A protein surface rich in arginine and lysine poses a mixed chemical problem: each side chain ends in a positive charge that is costly to take out of water, yet has a hydrocarbon stem that can be buried. The largely helical site considered here mixes such residues with nonpolar ones. It belongs to a Microbacterium protein containing a transcription regulator BetR N-terminal domain, and the binder is a nanobody.

Target sequence: MQTEAYGFHMNTTIEVATRIKAAIETAERTPTWVGRKAAIALTTLNRKLDGGADFTVGEVHRIAVALRVPTASLLPDDFFEQAVA

Starting nanobody: QVQLQESGGGLVQPGGSLRLSCAASGRISSDDDMSWFRQAPGKEREFVATAHWSNGLIFYADSVQGRFTVSRDNAKNTVYLQMNSLKPEDTAVYYCAIDRYSSRSDEPDYWGQGTQVTVSS

This is the structural model for those sequences.
């Protein structure tokens, strides 16, 4: 499926960023700490948290590792829809 | 209390290799992480790599991915940074640091004194 640039990109980018921000807050950490632990430059991390670009899958995984949460908890639920047989 | 001592820095030609060591004295928990940072003159300190002890994962900054490798010798309480294919932009003072997972600080809890790496022809 090709990602539709205007609708899908905006919703997914915002939702992933929102989930990551919530996870950082729940862990009682900061973006500075997360960037260090996940090997993401702080300027890049802040820009993506503000919705300026998508996180890569690798970045989401590294953030989840740093925060000790399941990677799936940082992704929209529709990423896990099964194909209909 | 933990004290960190870096070694292995020096002058090397572009394309060369160096191996840095970080020896820790004191107790390191399996929940703690060890990281490498570097700081070039006039620049902010930047992250290089982190080793997550609890799960064995190591993450690298994009600028060194594929060229630098972190390893550990638990018997010597020492972490290594193998730097290959060095470039002039790798010139910096390299620091190791320890993050206590239980610490809520934005800063690493312990820092080494640093070792100079210079990549120049």
């Amino acid at each position: 499926m090709q990602t539709e640039a205007y609708g899908f990109h905006m919703n997914t980018t915002i939702e992933v960023a929102t989930r990551i921000k919530a996870a950082i807050e729940t862990a009682e950490r900061t973006p500075t700490w997360v960037g260090r632990k996940a090997a993401i430059a702080l300027t890049t991390l802040n820009r993506k948290l503000d919705g300026g670009a998508d996180f890569t899958v690798g970045e989401v995984h590294r953030i989840a590792v740093a925060l000790r949460v399941p990677t799936a908890s940082l992704l929209p639920d529709d990423f896990f829809e099964q194909a209909v047989a | 209390q933990v004290q960190l001592q870096e070694s292995g820095g020096g002058l090397v030609q572009p394309g060369g290799s160096l191996r840095l060591s970080c020896a820790a004295s004191g107790r390191i928990s399996s929940d703690d992480d060890m990281s490498w940072f570097r700081q070039a003159p006039g620049k902010e300190r930047e992250f290089v790599a982190t080793a997550h002890w609890s799960n064995g994962l190591i993450f690298y900054a994009d600028s060194v991915q594929g060229r630098f490798t972190v390893s550990r010798d638990n018997a010597k309480n020492t972490v290594y940074l193998q730097m290959n294919s060095l470039k002039p932009e790798d010139t910096a003072v390299y620091y190791c640091a320890i993050d206590r997972y239980s610490s809520r600080s934005d800063e690493p809890d312990y820092w080494g004194q640093g070792t100079q790496v210079t990549v120049s022809s």

All structures and binding effects here are model predictions, and experiments might show something different. Residues are numbered sequentially along each chain, not by an antibody scheme. Each design is made from, and compared with, the best so far, called the reference.

The mutation Y101->G, in the binder's CDR3 loop, seems to hurt predicted binding. The tyrosine lies against target W33 and R68, with a backbone hydrogen bond to target R29. With glycine, no reliable bound arrangement emerges. Loss of side-chain packing and a more flexible loop are both plausible causes.

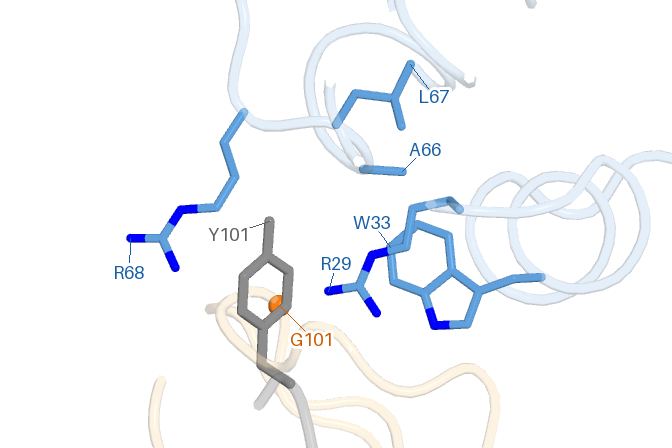
Y101->G near target R29, W33 and R68, with the old side chain in gray, the new residue in orange and target residues in blue. The close-ups each come from a single predicted structure, whose polar contacts are dashed; the text goes by what most predictions agree on, which may be fewer bonds.

For S105->T, also in CDR3, the computed verdict is neutral. Serine and threonine both only graze target W33 and R36, so the added methyl group appears to find little to cover. The starting design remains the reference.

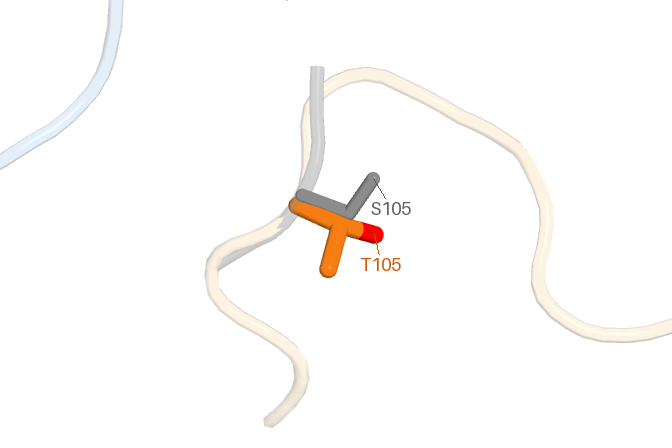
S105->T, with no target residue close enough to draw.

Computed against the reference, L57->Y in CDR2 is positive for binding. Leucine rests on target V65, while tyrosine keeps that contact and also reaches target H61, one helical turn away. The broader ring probably helps by covering more of the helix face. Y57 is carried forward.

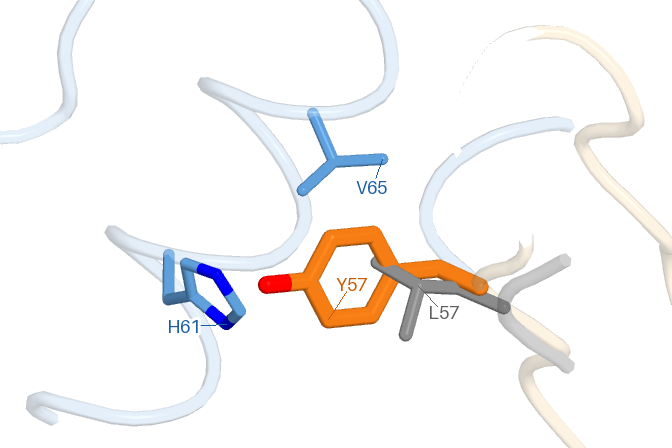
L57->Y beside target H61 and V65.

Under Y101->I, interaction with the target is predicted to be favored. Isoleucine gives up target W33 but retains the packing on R68 and the backbone bond to R29. Meanwhile the salt bridge to target R68 passes from binder D31 to D33. Together with the glycine result, this suggests that position 101 needs some bulk but not necessarily a ring. I101 joins the reference.

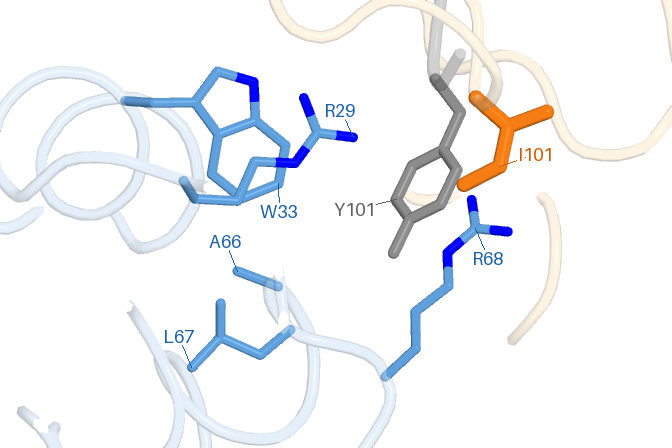
Y101->I with target R29, W33 and R68.

When N55->P modifies CDR2, predicted affinity falls. Asparagine only brushes target V65, and proline makes no lasting contact. So small a loss hardly explains the result, though proline may restrict the loop's backbone unfavorably.

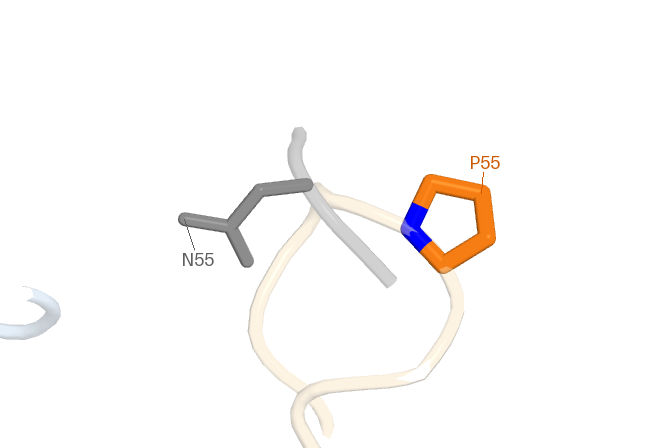
N55->P, with the old binder laid onto the new pose and no target residue near enough to draw.

The CDR3 mutation P108->S seems to hurt modelled binding severely. Proline presses against target R36, whereas serine hydrogen-bonds to it. Binder R104 also loses the packing and salt bridge it has with target E28 in the reference. The new polar bond apparently cannot replace proline's nonpolar surface or its hold on loop shape.

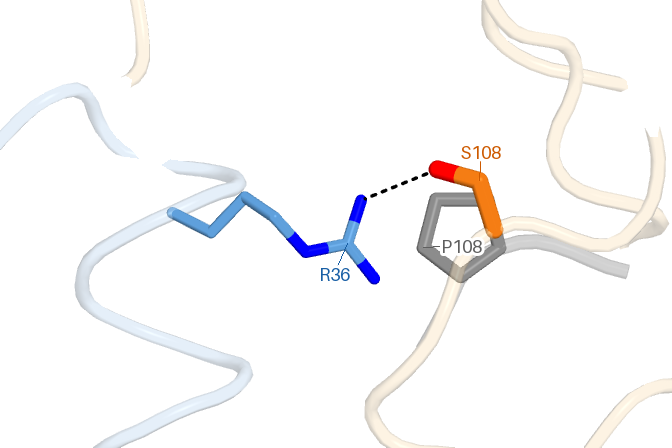
P108->S next to target R36.

Looking at D99->Y, R104->A and P108->V together, the predicted verdict is strongly unfavorable. In the reference CDR3, D99 forms salt bridges with target R36 and K37, R104 lies along target E28 and R29, and P108 meets target R36. The mutant cannot be placed on the target with confidence, and the blame cannot be assigned to any one mutation.

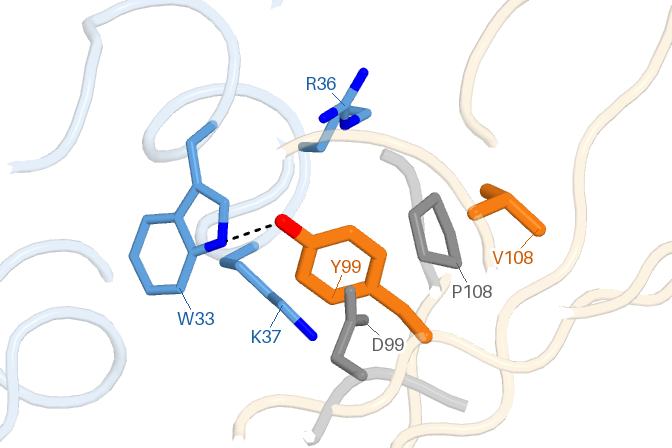
D99->Y and P108->V with target W33, R36 and K37.

Compared with the reference, S103->D in CDR3 is computed to be sharply negative for binding. The backbone hydrogen bond to target R29 survives, but binder D33 loses its salt bridge to target R68, and binder D99 its packing against target K37. An extra acid is thus no automatic benefit on a basic surface, and here its effect may be indirect.

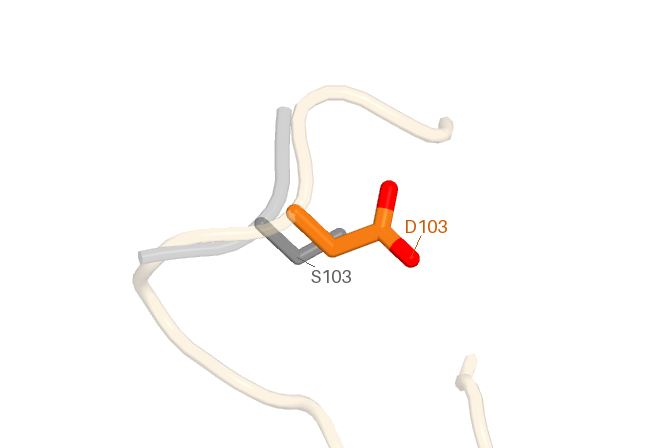
S103->D, with no target residue within drawing range.

With D33->Q in CDR1, the interaction is expected to be heavily disfavored. Aspartate sits against target K37 and pairs with the charges of both K37 and R68. Glutamine is longer and uncharged, and the design has no dependable binding pose, which suggests that this charge pairing helps position the nanobody.

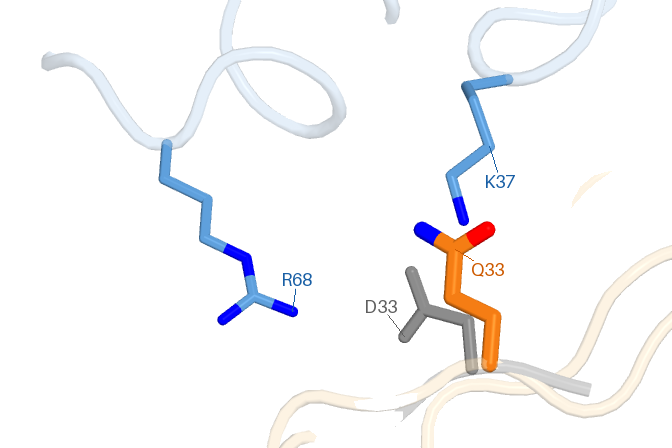
D33->Q laid onto the earlier design's pose, with target K37 and R68.

Through D99->N, the binder's predicted affinity falls steeply. Asparagine nearly matches aspartate in shape but cannot form its salt bridges to target R36 and K37, and the modelled complex becomes uncertain. Because size changes so little, the missing charge is the likely cause.

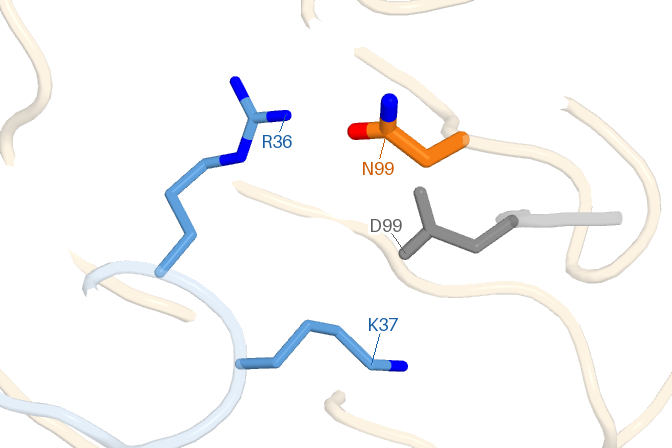
D99->N beside target R36 and K37.

The mutation S103->V seems to weaken predicted binding. As with aspartate here, the backbone bond to target R29 persists while binder D99 stops packing against target K37. Small serine may suit this loop's conformation better than either replacement. The reference still carries only Y57 and I101 as changes.

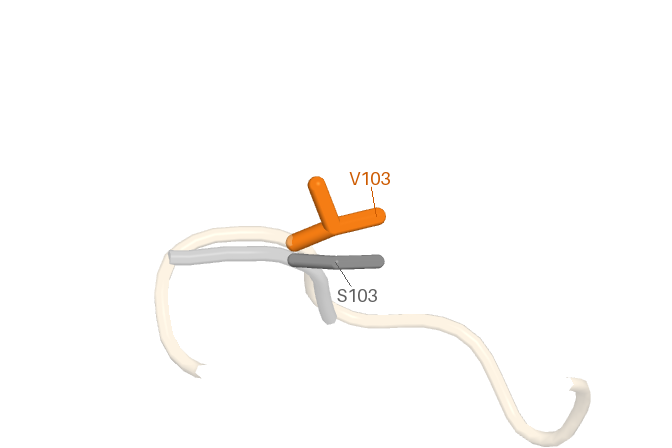
S103->V, with no target residue near enough to show.

For the combination of S35->D in CDR1 with D99->Y and I101->V, the computed verdict is neutral. Binder S35 only skims target R36, but D35 forms a salt bridge with target K37. Y99 gives up the aspartate's salt bridges and lies against target W33 and K37, while V101 scarcely reaches target R29 and R68.

Elsewhere, binder E107 pairs with target R36 and binder T50 hydrogen-bonds to target K37, while the D33 bridge to target R68 and the P108 packing on target R36 disappear. Other acids plausibly stand in for D99, although the mutations' effects cannot be separated. None is kept.

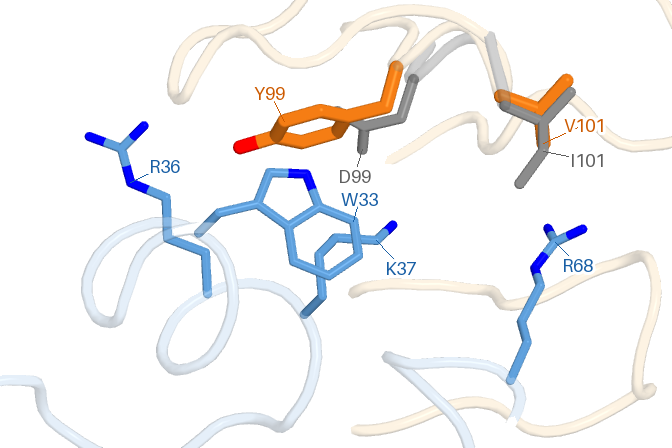
D99->Y and I101->V with target W33, R36, K37 and R68.

Computed against the reference, H52->F in CDR2 is flat for binding. Both rings cover target K37, V65 and A66, but phenylalanine cannot make histidine's hydrogen bond to the K37 backbone. Binder T50 loses its packing on target K37, and binder D31 regains its bridge to target R68. These shifts may balance, and the reference keeps histidine.

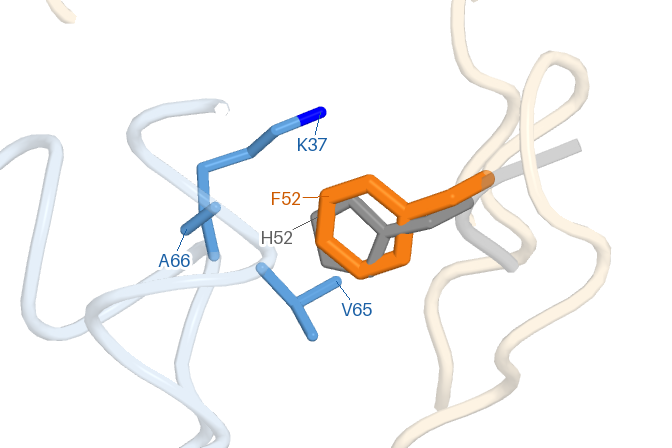
H52->F against target K37, V65 and A66.

Under S105->Q, the predicted interaction is favored. Serine makes only glancing contact with target R29 and W33, and glutamine with W33 alone. Binder D31 recovers its salt bridge to target R68, but that also happens in the neutral H52->F design, so the contacts leave the gain unexplained. Q105 is carried forward.

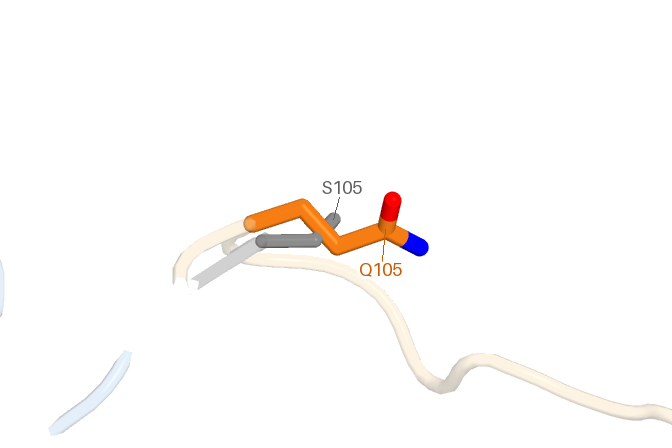
S105->Q, with no target residue close enough to appear.

When S35->E, H52->F and I101->Y modify the binder together, its predicted affinity rises. Where serine hardly meets target R36, glutamate forms salt bridges with both R36 and K37. F52 keeps the histidine's packing without its hydrogen bond, and the restored Y101 adds packing on target R29 and W33.

Around them, binder F47 settles against target R36, and binder Y57 and D99 gain hydrogen bonds to target H61 and W33, respectively. Binder D31 loses a backbone bond to target R68, and binder D33 loses its R68 bridge and its packing on target K37. The new acid is an attractive explanation, but no design tests it alone. All three mutations enter the reference.

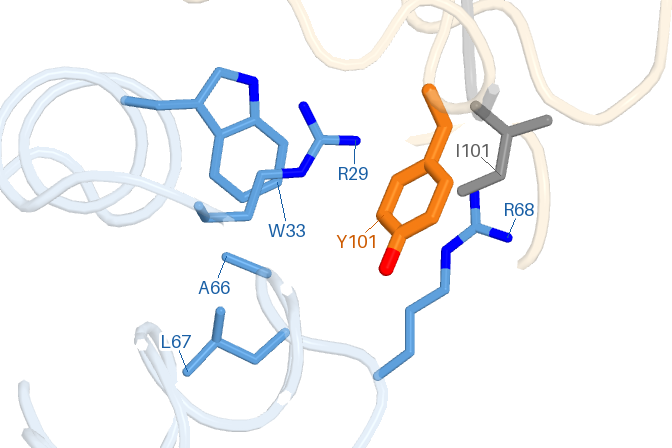
I101->Y with target R29, W33 and R68.

The CDR2 mutation F59->M seems to hurt predicted binding greatly. Phenylalanine covers target A38, R62 and V65. Methionine leaves V65 and touches target K37, A38, A39 and R62. Binder F47 loses its packing on target R36, and binder Y57 its hydrogen bond to target H61, while contacts regained with target R68 and E28 do not compensate. A flat, rigid ring probably fits this patch better than a flexible chain.

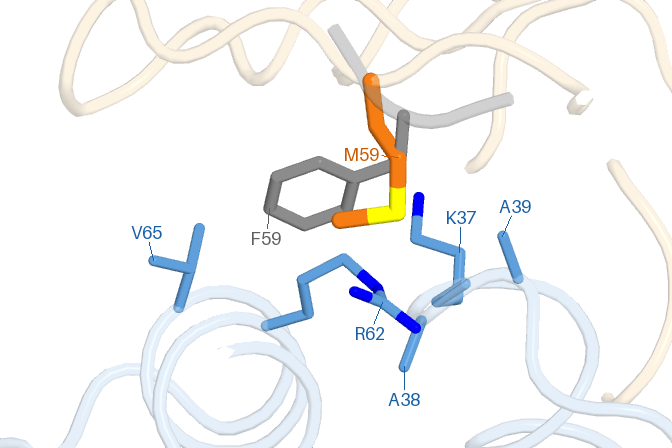
F59->M among target K37, A38, A39, R62 and V65.

Looking at F52->G, the modelled verdict is strongly unfavorable. The ring's packing on target K37, V65 and A66 vanishes, and glycine makes no stable contact in its place. Binder Y57 also loses its bond to target H61, and binder D99 its packing on target K37. Since histidine and phenylalanine fare alike, filling this space appears to matter more than hydrogen bonding from it.

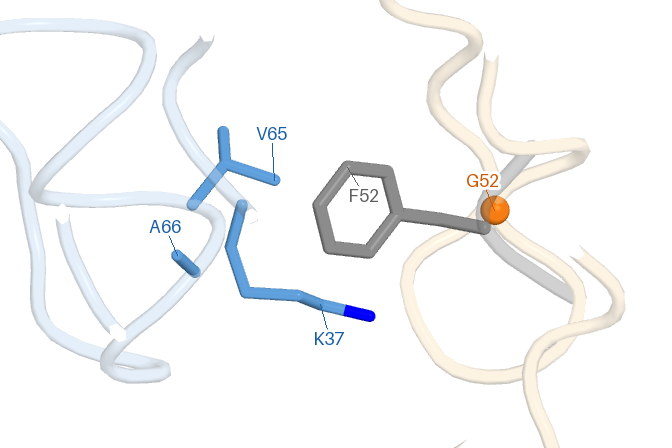
F52->G with target K37, V65 and A66.

The best design overall carries S35->E, H52->F, L57->Y and S105->Q, with position 101 back at its original tyrosine. It is predicted to bind far better than the starting nanobody, and its interface is modelled with confidence.

Final nanobody: QVQLQESGGGLVQPGGSLRLSCAASGRISSDDDMEWFRQAPGKEREFVATAFWSNGYIFYADSVQGRFTVSRDNAKNTVYLQMNSLKPEDTAVYYCAIDRYSSRQDEPDYWGQGTQVTVSS

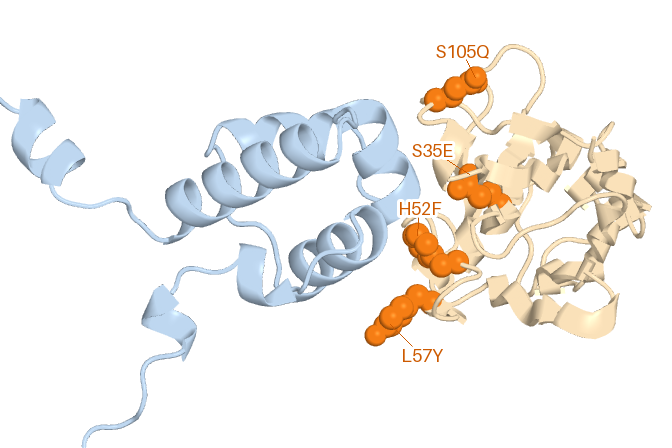
The whole final complex, with the target in pale blue, the binder in pale orange and side chains that differ from the start as orange spheres.

The predictions favor a binder that surrounds target R36 and K37 with well-placed acids, here D33, E35 and D99, supported by packing from P108 and the framework residues F37 and F47. Beside this charged center, they favor rings at binder positions 52, 57 and 59, covering the helical surface around target V65. Binder position 101 suits a substantial side chain against target R68, either isoleucine or tyrosine depending on the accompanying mutations. Serine is preferred at 103 and glutamine at 105, for reasons the direct contacts do not reveal.

The same predictions argue against neutralizing binder D33 or D99 without a compensating acid, reducing 52 or 101 to glycine, and exchanging the F59 ring for methionine. They also discourage proline at 55, serine at 108, and aspartate or valine at 103. On this target, negative charge appears most useful where it meets a particular basic side chain, with close packing around it.